The target was a peptidase inhibitor family I36 protein from Kitasatospora, and the sequence used may be only one domain of it.

Target sequence: MSTVKRAAALAATLAATAALALAAPAAAGAAPTGDNSNASVSGVQSVPAGGGELDCASGNVCLYTGFNGGGTRFDLYYYKTYSLNGWNGVGSWVNNQTGQAYAKITDRNGNLLTGSYAPSAWASYDFAPAWYVTLCPSAC

Its site centred on the strand and loop residues from Gly115 to Ser124, which include Pro119, Ala121 and Trp122. Helical residues Glu53 and Leu54, the loop residue Asn68 and the stretch from Asn96 to Gln100 completed the surface. The binder was a 73-residue helical minibinder that faced this site mainly with helix 4.

Starting design: MEEKLEKAIKIIKEYGSGESINDEKIKKEIAEKFKKLFTVEDVKKFIKLAIEKGESDEILNMLRITYLIMKKQ

Folding the sequences together gives this model.
């Protein structure tokens, strides 16, 4: 297939483009159901979100399964990389670390999706591509 | 309170044309202006009201950032 498909690599890209168009509708259909109902963070206990972004205590990065600090909250405190599990939709997050400390969100390959210095807040953030959150005392 | 929120939003928009919530200078300048005009409790109420009114993420994010800055001082 690949040896016969050198110019068909373009035709295969066109077929892949058609398949991407089909996959895009399927991905778009899955995206509206993108939710965080089974979301967890390895080694971190969840708590009910109590006041939106206002309940993220100083020193923490807080991840929320819902918009505007809704749903459940995961408090990340230590300077390390945390693994996200089952985050498939839009939530929210707050970097309320002290000392203007840095936090970043990366995909499964470790590529940067976003990063921020405290204090920062996102009323909505699509966690679907996110695999890791790393807390650092300064840029990392 | 709605008039105060409108004033707060106007301030944010003056800095927020093409703004980034990662711009430390912008965050500091907005917080300094808010301190002269509003209390920490006012900004807390702004956040609640802004959510109820369906304000944009740009506004919601900056109100929250400003609250966090003002609360620490």
């Amino acid at each position: 297939m690949s040896t016969v498909k050198r110019a068909a690599a373009l035709a295969a890209t066109l077929a892949a483009t058609a398949a991407l168009a089909l996959a895009a509708p399927a991905a778009a259909g899955a995206a509206p159901t993108g939710d965080n109902s089974n979301a967890s963070v390895s080694g971190v206990q969840s708590v009910p979100a109590g006041g939106g972004e206002l309940d993220c205590a100083s020193g923490n990065v807080c991840l929320y399964t819902g918009f505007n600090g809704g749903g459940t909250r995961f408090d990340l405190y230590y300077y390390k990389t945390y693994s996200l599990n089952g985050w498939n939709g839009v939530g929210s997050w707050v970097n309320n670390q002290t000392g203007q400390a840095y936090a970043k969100i990366t995909d499964r390959n470790g590529n940067l999706l976003t990063g921020s210095y405290a204090p920062s807040a996102w009323a909505s953030y699509d966690f679907a591509p996110a695999w890791y959150v790393t807390l650092c005392p300064s840029a990392c | 309170m709605e008039e105060k929120l409108e004033k707060a939003i106007k301030i944010i928009k003056e800095y927020g044309s093409g703004e980034s919530i990662n711009d430390e200078k912008i965050k500091k300048e907005i917080a300094e202006k808010f301190k002269k005009l509003f209390t920490v409790e006012d900004v807390k109420k702004f956040i609640k009201l802004a959510i109820e009114k369906g304000e944009s993420d740009e506004i919601l994010n900056m109100l929250r950032i400003t609250y966090l800055i003002m609360k620490k001082q």

All structures were predicted, and each outcome came from comparing computed interfaces, with nothing measured. Every round mutated the best design so far, called the template, and was judged against it.

## Round 1: K27G and L60S

The binder's Lys27, in helix 2, hydrogen-bonded to the backbone of target Tyr117 and Pro119, while its Leu60, in helix 4, rested against target Ala123. With K27G and L60S, the design ranked far worse, and the prediction could not place it reliably. Glycine has no side chain to donate hydrogen bonds, and serine offers little nonpolar surface, so either mutation could have been responsible.

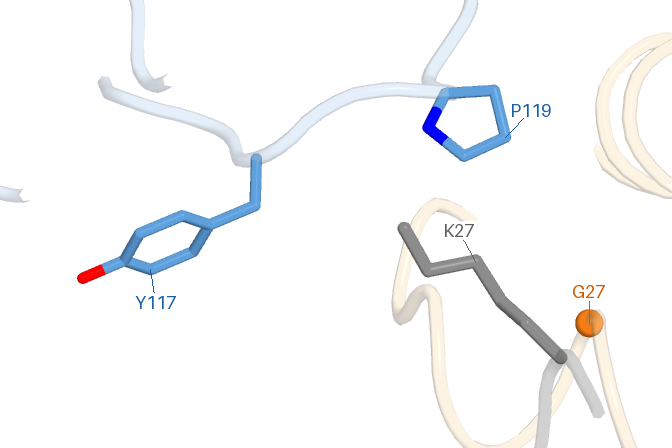
K27G laid onto the template's pose near target Tyr117 and Pro119, with the old side chain gray, the new one orange and target residues blue. Dashes in these pictures mark polar contacts in a single prediction; the text follows the consensus of the predictions, so the two can differ.

## Round 2: L68S

Leu68, in binder helix 4, lay against the target's Asn96 and Pro119. L68S ranked far lower, leaving no dependable model of the complex. A small polar serine probably could not replace the hydrophobic cover that leucine gave the proline ring.

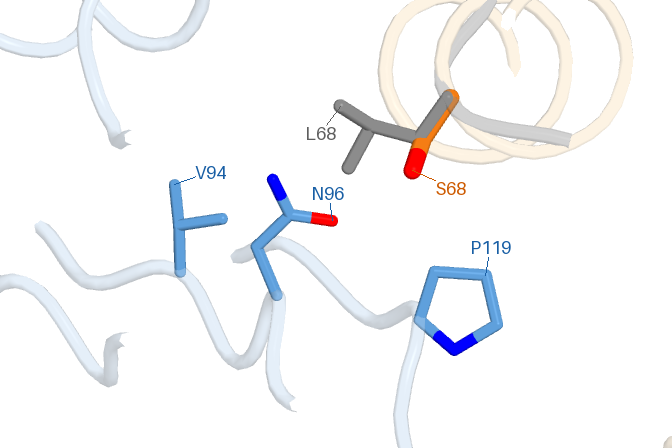
L68S laid onto the template's pose, with target Val94, Asn96 and Pro119.

## Round 3: K27H

K27H changed only the binder lysine that bonded to the backbone of target Tyr117 and Pro119. The variant ranked far worse, and its position on the target was again uncertain. Histidine is shorter, stiffer and mostly uncharged, so it probably could not reach the backbone carbonyls as lysine did. This also suggested that losing Lys27 could have sufficed to explain round 1.

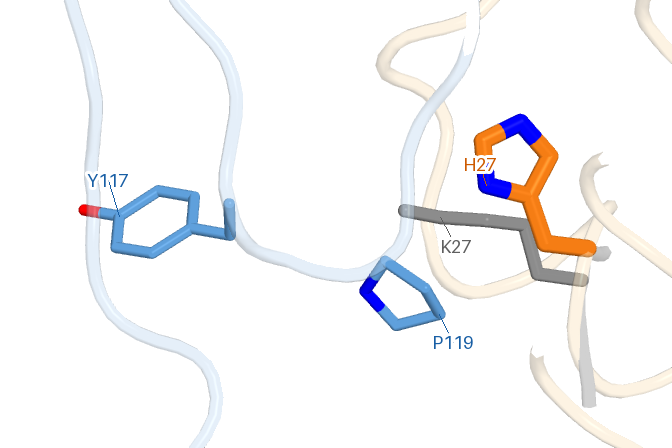
K27H beside target Tyr117 and Pro119.

## Round 4: R64I

Arg64, in binder helix 4, touched target Glu53, Asn68 and Ala121, making a salt bridge to the glutamate and a hydrogen bond to the asparagine. R64I ranked better and became the template. Isoleucine kept the packing against Glu53 and Ala121 without those polar bonds, and binder Asp57 lost its hydrogen bond to target Ser124. A compact hydrophobic group may have suited this spot because burying a long, charged side chain can cost more than its salt bridge returns.

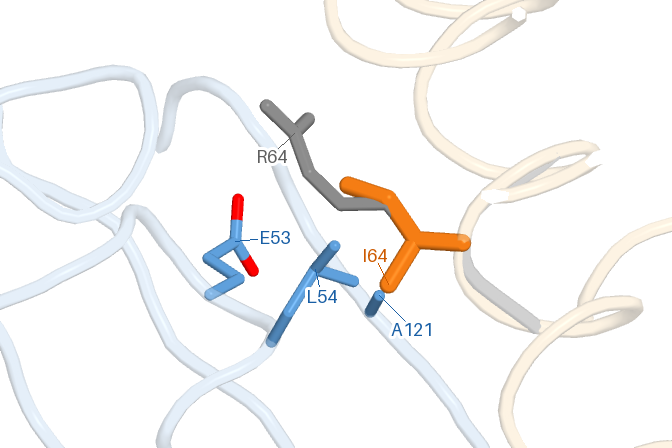
R64I with the earlier binder laid onto the new pose, near target Glu53, Leu54 and Ala121.

## Round 5: E24L and I51V

Binder Glu24, in helix 2, only grazed target Gln100, Tyr117 and Ala118, and Ile51, in helix 3, leaned on target Asn68. Together, E24L and I51V ranked about the same, so the template stayed. Leu24 met Gln100, while Val51 and Leu60 picked up target Phe67. However, binder Lys27 lost its bond to Tyr117, and Ile65 and Leu68 came away from Pro119, so gains and losses may have cancelled.

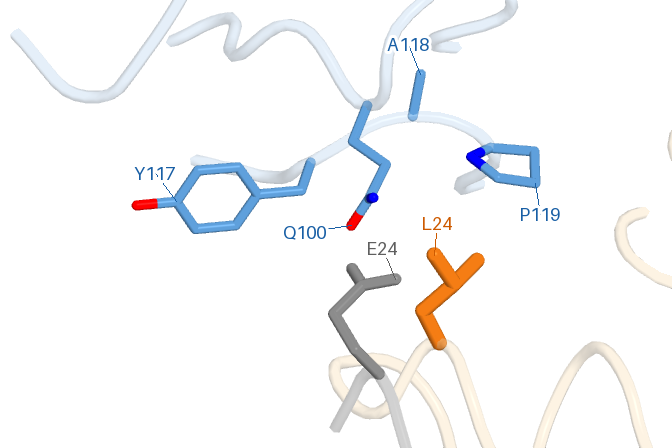
E24L among target Gln100, Tyr117, Ala118 and Pro119.

## Round 6: D57E

In the template, Asp57 of binder helix 4 formed a salt bridge with target Arg6. D57E kept the charge and added a methylene group, and it ranked far lower. The glutamate touched and hydrogen-bonded to target Ser124 instead. The longer side chain may have misplaced the carboxylate, although that exchange hardly explained so large a drop.

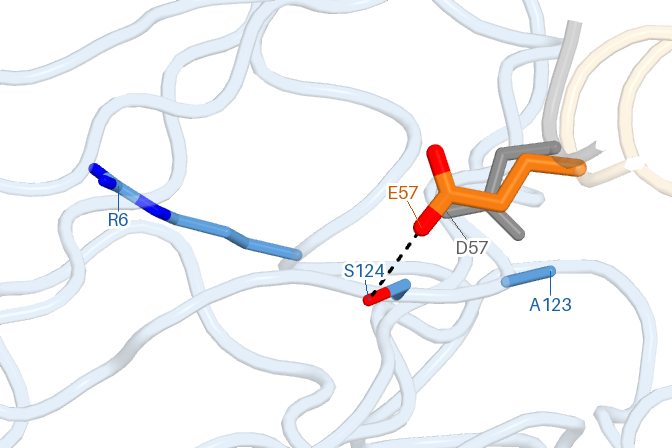
D57E with target Arg6, Ala123 and Ser124.

## Round 7: L60I and K72R

Both positions lay in binder helix 4, where Leu60 contacted target Ala123 and Lys72 merely brushed Ser58, Asn96 and Gln97. L60I with K72R left the ranking essentially unchanged, and neither was kept. Ile60 still covered Ala123, while Arg72 hydrogen-bonded to target Asn96 and the backbone of Asn96 and Gln97. Either both mutations were nearly neutral or one offset the other.

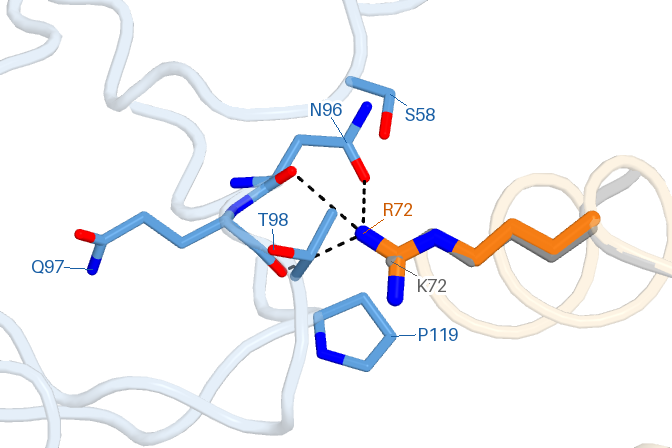
K72R near target Ser58, Asn96, Gln97, Thr98 and Pro119.

## Round 8: L60F and Y67V

Along binder helix 4, Leu60 sat against target Ala123 and Tyr67 against target Leu54. The design carrying L60F and Y67V ranked far worse. Phe60 reached target Asn68 as well as Ala123, Val67 still touched Leu54, and binder Leu68 joined it there. Phenylalanine may have been too bulky, or valine too small to cover Leu54 well, but the contacts did not settle the question.

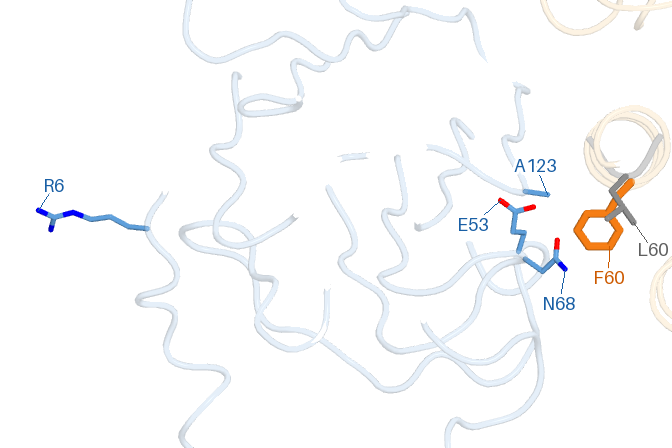
L60F with target Arg6, Glu53, Asn68 and Ala123.

## Round 9: K44M and I64K

Lys44, in binder helix 3, lay along target Leu54, and Ile64 pressed against target Glu53 and Ala121. K44M plus I64K ranked far lower. Met44 scarcely reached Leu54. Lys64 kept the packing and restored the salt bridge to Glu53 and the hydrogen bond to Asn68 that arginine had made. Those bonds did not rescue the design, and both the buried charge and the weaker contact with Leu54 were plausible causes.

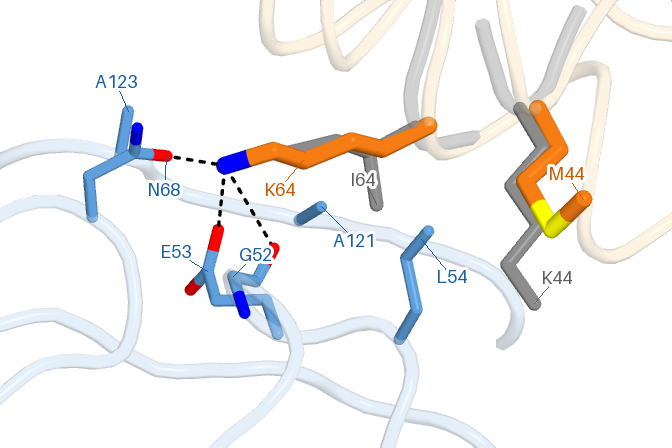
I64K and K44M with target Glu53, Leu54, Asn68 and Ala121.

## Round 10: I51V

Here I51V alone trimmed the helix 3 side chain that leaned on target Asn68. It ranked level with the template, which was retained. Val51 only skimmed target Phe67 and Asn68, while binder Leu60 gained contact with Phe67. The missing methyl group apparently mattered little, which implied that E24L had also had little net effect in round 5.

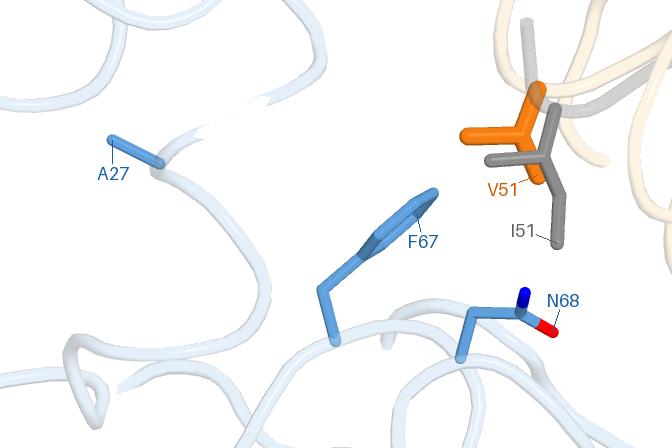
I51V near target Ala27, Phe67 and Asn68.

## Round 11: I64K

I64K by itself replaced the binder isoleucine lying against target Glu53 and Ala121. The result ranked worse. Lysine hydrogen-bonded to the backbone of Glu53 and Leu54 and touched Leu54 and Ala121, while binder Ile65 lost contact with Pro119. Since isoleucine had now outranked both arginine and lysine, this position seemed to prefer compact nonpolar packing to a long cation. The steeper fall in round 9 suggested that K44M had added a cost of its own.

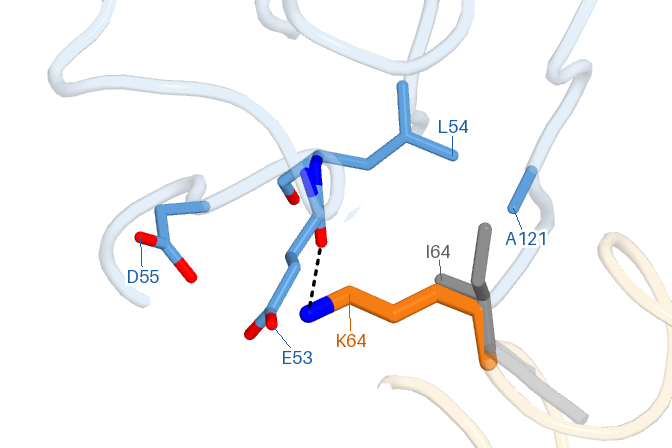
I64K beside target Glu53, Leu54, Asp55 and Ala121.

## Round 12: K27P and L60A

In this template, binder Lys27 hydrogen-bonded to target Ser120 as well as the backbone of Tyr117 and Pro119, and Leu60 covered Ala123. K27P with L60A ranked far worse, and no trustworthy complex emerged. Proline cannot donate those bonds and may have distorted helix 2. Since changing Lys27 alone had been so costly, little could be concluded about alanine at position 60.

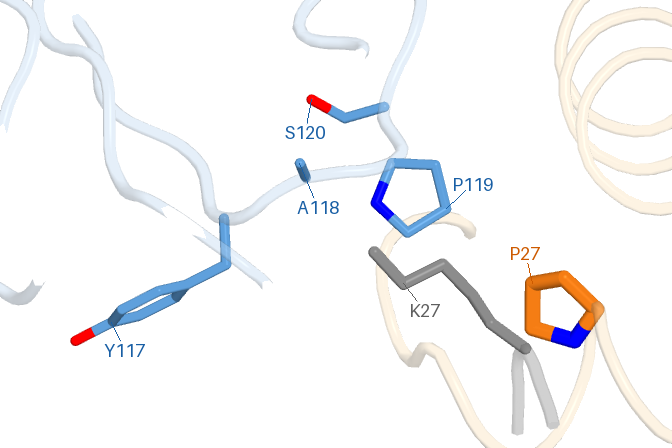
K27P with target Tyr117, Ala118, Pro119 and Ser120.

## Round 13: D57K and N61L

In binder helix 4, Asp57 paired with target Arg6, while Asn61 nestled against Ala121 and Trp122 and hydrogen-bonded to the backbone of Ala123. Introducing D57K and N61L gave a design that ranked far lower and could not be docked with confidence. The charge reversal may have repelled Arg6, and leucine could not supply the backbone hydrogen bond. Either could have accounted for the fall.

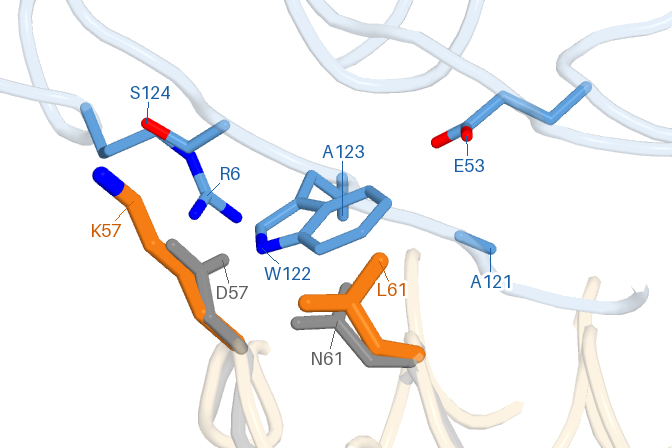
N61L and D57K laid onto the template's pose, with target Arg6, Ala121, Trp122, Ala123 and Ser124.

## Round 14: Y67D and I69Y

Binder Tyr67 covered target Leu54, and Ile69, also in helix 4, met target Pro119. With Y67D and I69Y, the design ranked lower. Asp67 made no lasting contact, whereas Tyr69 stayed on Pro119, and binder Asn22 gained contact with target Ser116 and a hydrogen bond to the Tyr117 backbone. Uncovering Leu54 was the likelier cause, though the mutations were not tested separately.

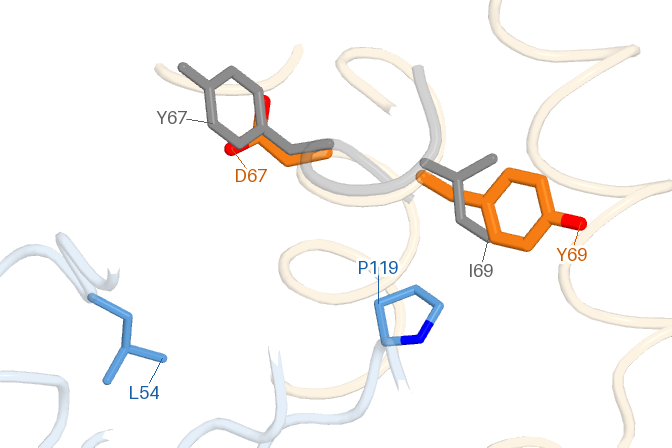
I69Y and Y67D with target Leu54 and Pro119.

## Round 15: N22H and I65T

Asn22, in a binder loop, made only glancing contact with target Gly115 and Ser116, while Ile65, in helix 4, lay against Pro119 and Ser120. The combination of N22H and I65T ranked higher and became the template. His22 settled against target Trp122, and Thr65 kept the Ser120 contact while hydrogen-bonding to the backbone of Ala121. Histidine offers a flat ring to tryptophan, and threonine adds a hydroxyl while keeping isoleucine's branched shape, so either or both may have helped.

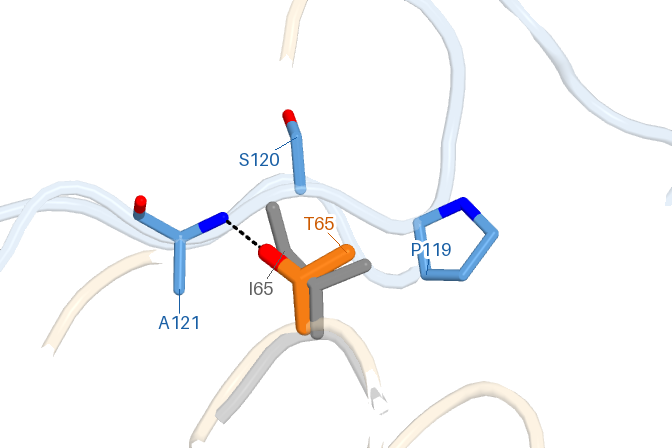
I65T beside target Pro119, Ser120 and Ala121.

## Round 16: D23N and K72R

The binder's loop residue Asp23 had no persistent contact with the target, and Lys72 now hydrogen-bonded to target Asn96. D23N with K72R ranked better, and both were kept. Asn23 still made no stable contact, but Arg72 bonded to the backbone of target Gln97 and Gly99 and lay against Pro119. Arginine's broad guanidinium group plausibly suited that loop. Still, K72R had brought no net gain alongside L60I in round 7, and removing the charge at position 23 may have contributed indirectly.

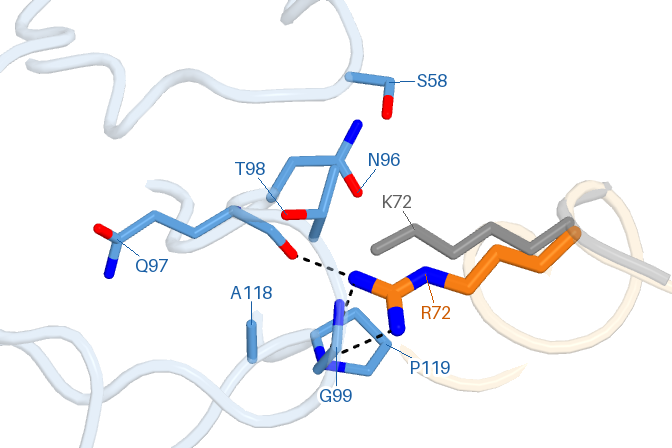
K72R with target Asn96, Gln97, Gly99 and Pro119.

## What the predictions favored

The design from round 16 was the best overall. It carried N22H, D23N, R64I, I65T and K72R, ranked far better than the start, and had a confidently predicted interface.

Final design: MEEKLEKAIKIIKEYGSGESIHNEKIKKEIAEKFKKLFTVEDVKKFIKLAIEKGESDEILNMLITTYLIMKRQ

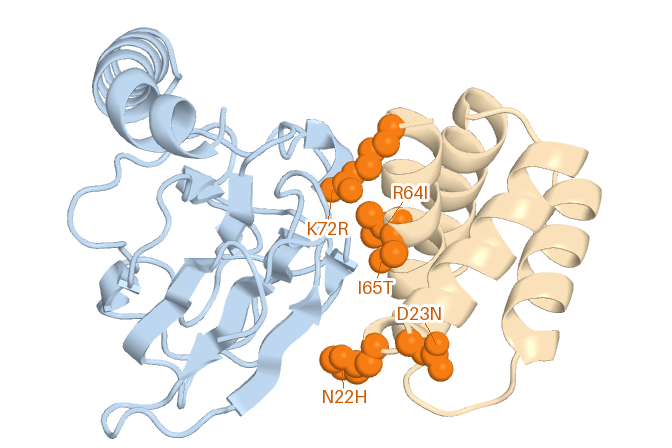
The whole final complex, with the target pale blue, the binder pale orange and side chains that differ from the start as orange spheres.

The predictions favored hydrophobic packing along binder helix 4. The clearest cases were leucine at 68, against target Asn96 and Pro119, and isoleucine at 64, against Glu53 and Ala121. Paired mutations gave weaker support for leucine or isoleucine at 60, over Ala123, and for Tyr67 and Lys44 covering target Leu54.

They also favored side chains that hydrogen-bonded to the target's backbone, above all binder Lys27, reaching Tyr117 and Pro119. Asn61, Thr65 and Arg72 played similar roles, and His22 added a ring against target Trp122, although none of these was tested alone. Position 57 did best as aspartate, while positions 24 and 51 tolerated the changes tried.

The changes to avoid, according to the predictions, were replacing Lys27, putting a small polar residue at 68, lengthening Asp57 and placing a long positive side chain at 64, even where it could form a salt bridge.